# Substitutions at a nanobody interface with a DUF2750 protein

The nanobody covers an acidic surface on its target, a bacterial DUF2750 domain-containing protein. A loop offers carboxylates and backbone groups, while neighbouring helix and strand residues mix further negative charges with tryptophan and methionine side chains.

Target sequence: MSEFAHDPSFQRFVEEAKTEGVVWTLADGEDLLVVESVEFEETDVMPFWSNKADAQAHCSDEWENYKPEAIPLDVFCEGWLKEMYDDGVLIGTNWDESLNGPEVEPRELLEALALLQ

Starting nanobody: EVQLVESGGGLVQPGGSLRLSCAASGFDFGFYAMSWVRQAPGKGLEWVAVIGRFGITTDYVDSVKGRFTISRDNAKKSLYLQMNSLRAEDTAVYYCARNPIGSSSGGVDAVSVRGQGTLVTVSS

Co-folded model of the target and the binder:
């Protein structure tokens, strides 16, 4: 977590998620957007955004059929992060238009969300 | 601990029907798409059917389309396979399997979680 403590996109994700009580990922029907990590071999990443508009901005080109899916913050922390941890899936937090941004471990993200009470 | 327990297999004549059940525990069942896969004696795994996490989207291997129906009950953490018009080539051990996070695609995936299986024998 110390690696991302000063990353503006990560910090904004944590602050806005706590304020709004919701995070956003992308779904195509019952499928969820999962991509390959650029940092780690054989590792999947699920991107999440702290507001709907940022998630919606990515629903173009190869992701044109995806739509933002809202996940309540408590469900995210208690369910999604646990399952992602068990499966070794990382979280992309507030990735920009070029899909640049942090790939965060579920435990580290959960700790950050807890600390910014 | 993650557990998947299949039941409902047995001996049935060609043209008969069986309903398989799978009880899931130890994970958030509604978070995952689920599949049935089968293994005929002496053969590799074959994917049979998949159902999305909300139970809306389904897909089947061509050989069972129109005969098999996959369903789920998220409140009961249960997965089902209704098998009608059974044929000798349907004889196999049937396994309940959990799909990788995010995917309701068909096919045999590198998912390590599946049950111990239930044997279906279709014989005259």

Numbering runs sequentially along each chain and follows no antibody scheme. Every structure, gain, loss and neutral result here is a computational estimate, not a measurement. Each mutant is built from and compared with the reference, the best design so far. Substituted residues belong to the nanobody, and their contact partners to the target.

## F31→Y and G52→R

F31 in CDR1 rests against target W80 and E83, while G52 in CDR2 grazes E30. The mutant is predicted to bind worse. Y31 trades its E83 contact for L32, I71 and a hydrogen bond to E69, and R52 forms a salt bridge with D31. Nanobody G102, however, loses its backbone pairing with L32, which may outweigh these gains.

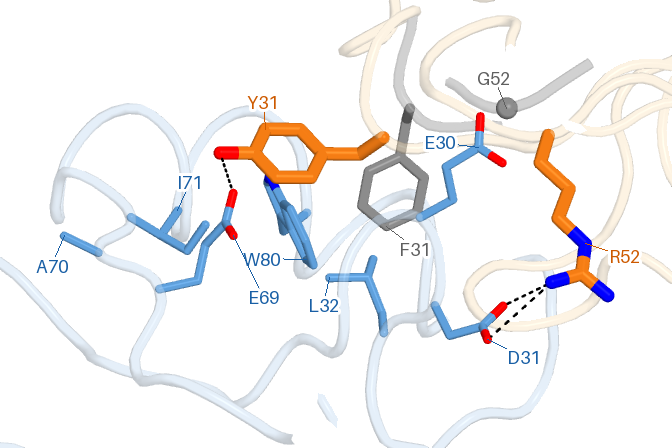
F31→Y and G52→R near target E30, D31, L32, E69 and W80, with old side chains gray, new ones orange and target residues blue. The close-ups each come from a single predicted structure, whose polar contacts are dashed; the text follows the consensus of the predictions, so the two can differ.

## I56→Y and G102→R

I56 lies against target E30 and bonds to it through its backbone; G102 in CDR3 pairs with the backbone of L32. This mutant underperforms severely in silico and cannot be placed reliably. Close backbone pairing may leave no room for arginine, though tyrosine could also contribute.

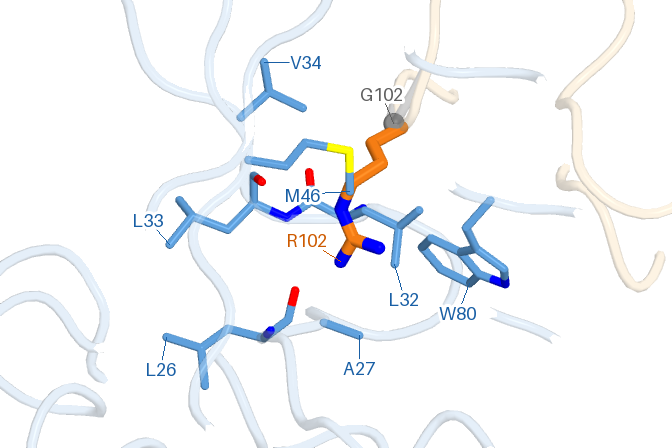
G102→R laid onto the earlier pose, near target L32, V34, M46 and W80.

## F31→Y and F54→R

F31 contacts target W80 and E83, and F54 meets E30 through packing and a backbone hydrogen bond. Predicted binding is essentially unchanged. Y31 adds contact with G79 and R54 forms a salt bridge with E69, but nanobody R53 loses its bond to the E30 backbone. These effects may cancel, and neither substitution is kept.

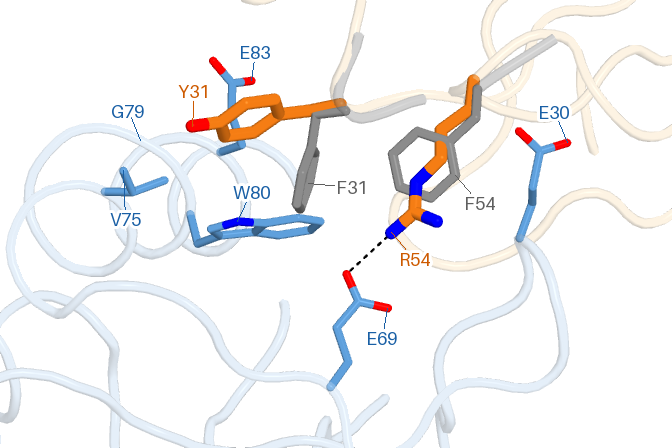
F31→Y and F54→R with target E30, E69, G79, W80 and E83.

## F27→N and I101→V

F27 brushes target E83, and I101 sits loosely against a patch including V34, M46 and M84. The pair is predicted to impair binding greatly, and no dependable pose emerges. Valine may reach the patch less well, while asparagine may remove support for the CDR1 fold.

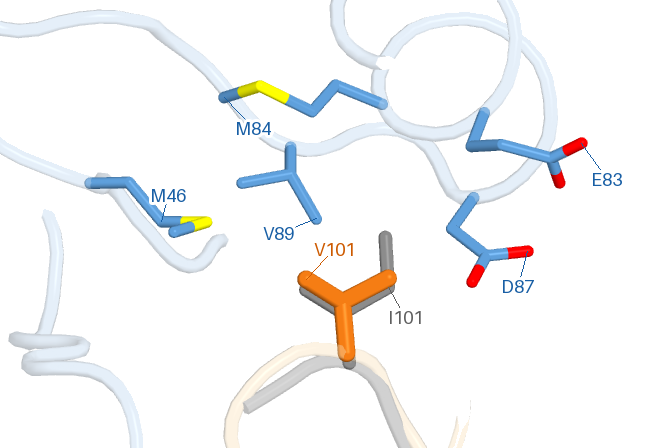
I101→V laid onto the earlier pose, near target M46, E83, M84, D87 and V89.

## F54→R and I101→L

F54 lies against target E30, while I101 only skims M46, M84 and their neighbours. The mutant outperforms the reference in silico and replaces it. R54 keeps the backbone bond to E30 and forms a salt bridge with E69. L101 nestles against M46, W80, E83 and M84. Leucine branches farther from the backbone than isoleucine and may fit this largely nonpolar patch better, although neither substitution is tested alone.

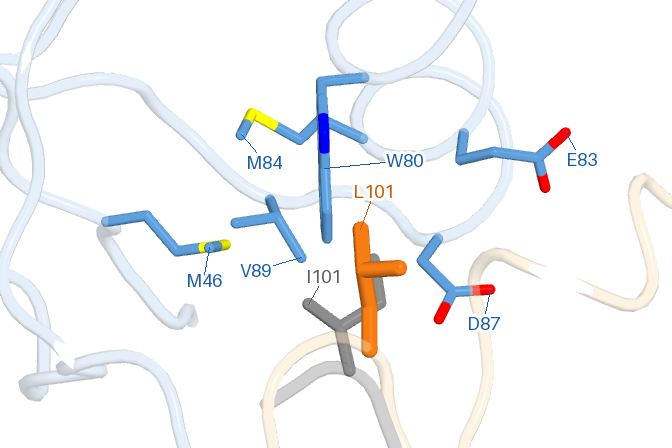
I101→L among target M46, W80, E83 and M84.

## I56→E and P100→I

I56 contacts target E30, and P100 just reaches D87. The computed effect is neutral, so the reference stands. E56 retains the backbone bond but brings like charges together, and I100 has no steady partner. New bonds from nanobody R53 and R54 to the target loop may offset the repulsion.

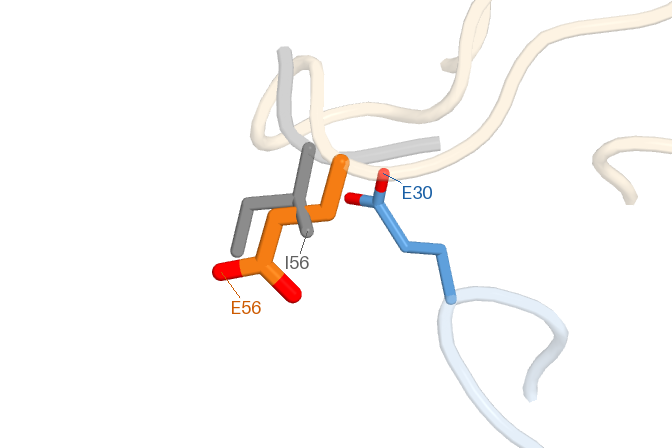
I56→E beside target E30.

## Y32→F and P100→G

Y32 leans on and hydrogen-bonds to target E83, while P100 grazes D87. Predicted binding stays about level, and the reference is retained. F32 keeps the packing without the bond, and G100 makes no lasting contact. The hydroxyl and the proline ring both seem dispensable in this combination.

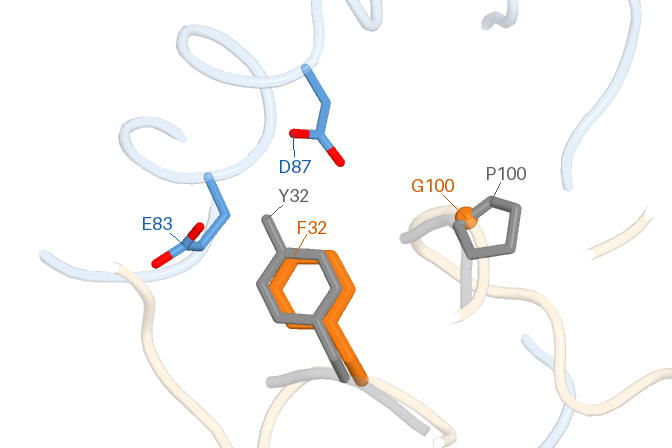
Y32→F and P100→G with target E83 and D87.

## P100→I and L101→F

P100 lightly touches target D87; L101 sits against M46, W80, E83 and M84. This mutant is predicted to bind far worse. F101 keeps those partners and adds a backbone bond to D87, which I100 merely brushes, so the contacts do not explain the loss. Since P100→I appeared in a neutral mutant, the bulkier phenylalanine is the likelier cause.

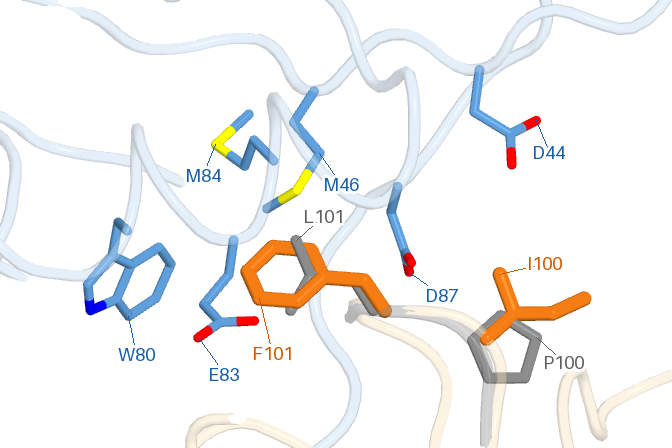
L101→F and P100→I near target M46, W80, E83, M84 and D87.

## R53→Y and G102→L

R53 bonds to the backbone of target E30, forms a salt bridge with E69 and touches W80. G102 pairs with L32. In silico the mutant underperforms badly, leaving its placement uncertain. Tyrosine cannot replace the positive charge, and leucine may crowd the backbone pairing.

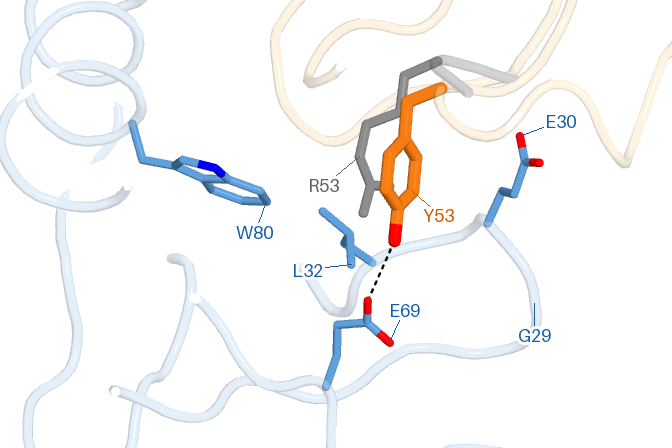
R53→Y with target E30, L32, E69 and W80.

## F31→Y and L101→F

F31 rests on target G79, W80 and E83, and L101 occupies the adjoining methionine patch. Together the substitutions are predicted to impair binding. Both new rings keep the old partners, and F101 also engages D87. The contacts give no clear cause, but another loss with F101 suggests that its shape fits poorly.

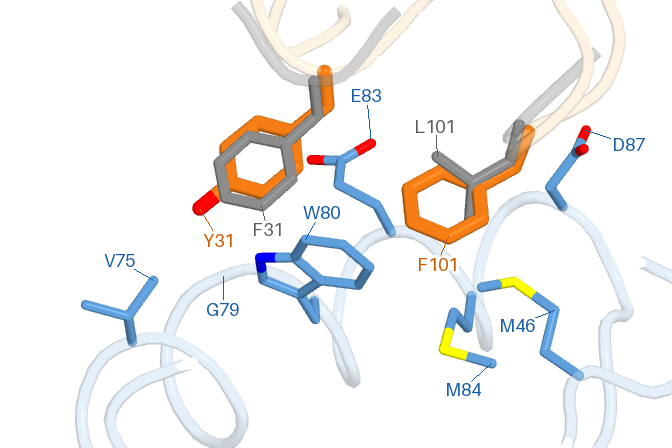
L101→F and F31→Y near target M46, G79, W80, E83, M84 and D87.

## F31→Y and I56→N

F31 contacts target G79, W80 and E83, while I56 lies along E30. The mutant is predicted to bind worse. Y31 and N56 preserve these contacts, including the backbone bond to E30, leaving the decline unexplained.

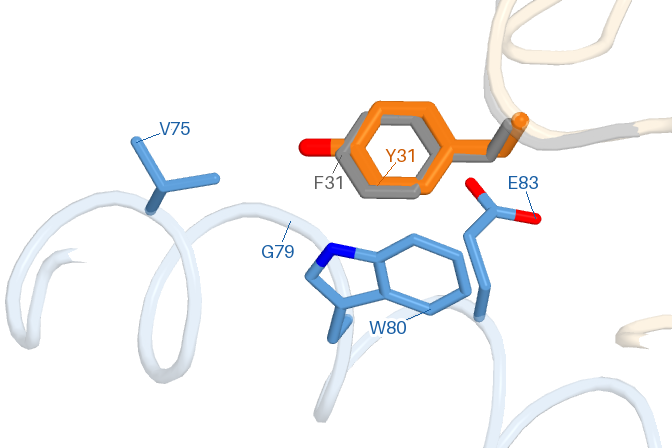
F31→Y beside target V75, G79, W80 and E83.

## F31→K and T57→Q

F31 covers the target helix around W80, and T57 hydrogen-bonds to E30 through both backbone and side chain. The pair is predicted to impair binding severely, with no trustworthy pose. Lysine lacks a flat aromatic face, and glutamine may be too long to reproduce threonine's bond.

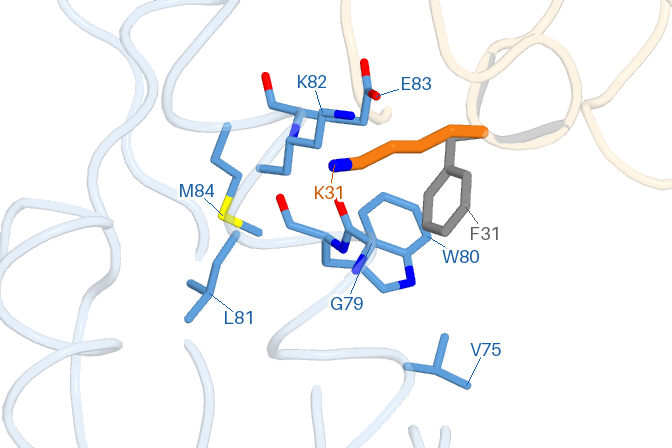
F31→K laid onto the earlier pose, near target G79, W80 and E83.

## R53→Q and G55→R

R53 engages target E30, E69 and W80, whereas G55 only skims E30. This mutant underperforms by a wide margin in silico. Q53 has just a backbone bond to E30, and R55 gains no firm partner. Net charge is conserved, suggesting that the position of the arginine matters.

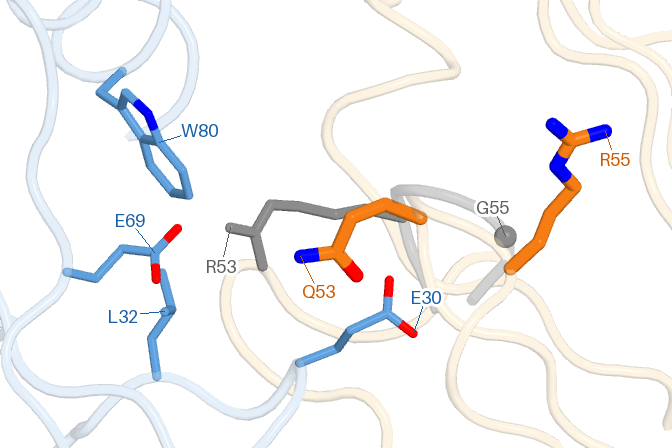
R53→Q and G55→R with target E30, L32, E69 and W80.

## R53→L and S105→T

R53 pairs its charge with target E69, and S105 brushes D31. The mutant is predicted to bind much worse and has no reliable pose. Loss of the salt bridge would fit all the R53 replacements, although each comes with a second substitution.

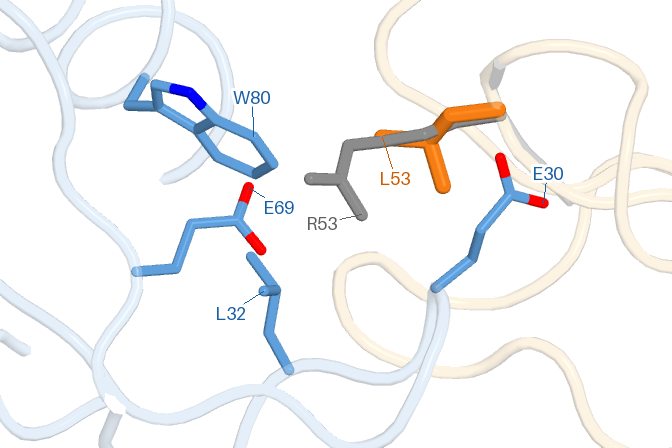
R53→L laid onto the earlier pose, near target E30, L32, E69 and W80.

## D28→Y and F31→W

D28 touches target E83 despite their like charges, and F31 lies on G79, W80 and E83. The mutant underperforms sharply in silico. Its placement is too uncertain to assign contacts, but two enlarged side chains may crowd the helix.

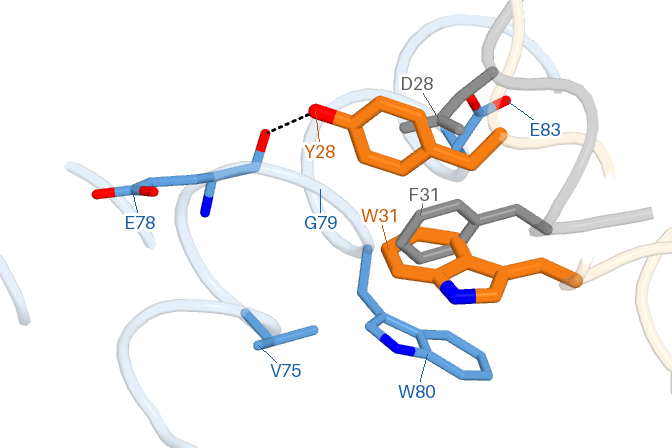
F31→W and D28→Y near target G79, W80 and E83.

## G30→S and P100→K

G30 has no steady target partner, and P100 only grazes D87. These substitutions are predicted to improve binding, and the mutant becomes the reference. Neither new residue makes a lasting contact, so any explanation is indirect. Lysine may complement the acidic surface at a distance, or serine may restrain CDR1.

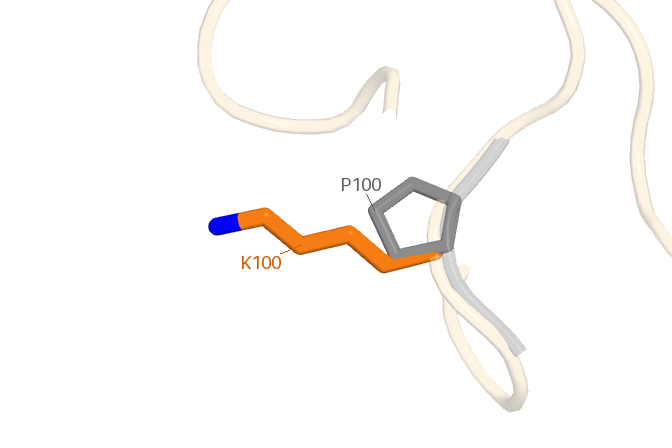
P100→K, with no target residue close enough to draw.

## F27→N and S103→H

F27 and S103 lightly touch target E83 and D31, respectively. The mutant is predicted to bind far worse. Neither replacement holds a contact, and nanobody D28 loses its backbone bond to E83, although R98 gains a salt bridge there. Both N27 mutants fare badly, consistent with F27 supporting the shape of CDR1.

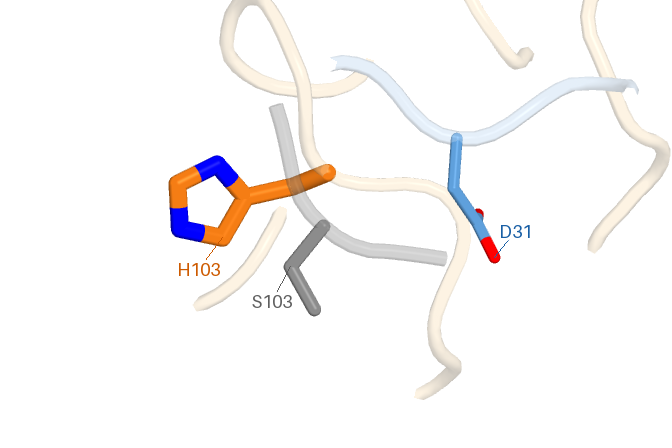
S103→H near target D31.

## The resulting design

The best design carries G30→S, F54→R, P100→K and I101→L. It is predicted to bind far better than the starting nanobody, with moderate confidence in the modelled interface.

Final nanobody: EVQLVESGGGLVQPGGSLRLSCAASGFDFSFYAMSWVRQAPGKGLEWVAVIGRRGITTDYVDSVKGRFTISRDNAKKSLYLQMNSLRAEDTAVYYCARNKLGSSSGGVDAVSVRGQGTLVTVSS

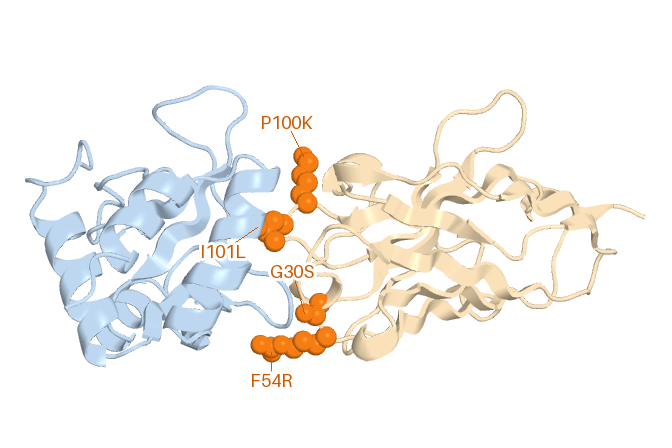
The final complex, with the target pale blue, the nanobody pale orange and side chains that differ from the start as orange spheres.

## What the predictions favor

Against the target's helix and methionine patch, the predictions favor nonpolar side chains of a particular size: phenylalanine at nanobody position 31 and leucine at 101. Nanobody Y32 and R98 supply polar partners for the nearby carboxylates, with R98 meeting target D87.

Arginines at nanobody positions 53 and 54 pair with target E69. The target loop is held largely by main-chain hydrogen bonds, from nanobody residues 54 to 57 to E30, G102 to L32, and S104 to D31. Position 100 appears permissive, with lysine favored in combination with S30.

Because substitutions come in pairs, individual cautions remain inferences. The predictions argue against replacing nanobody R53 or F27, enlarging G102, putting valine or phenylalanine at 101, or putting lysine or tryptophan at 31. They favor keeping the backbone pairing intact while fitting charge and shape around it.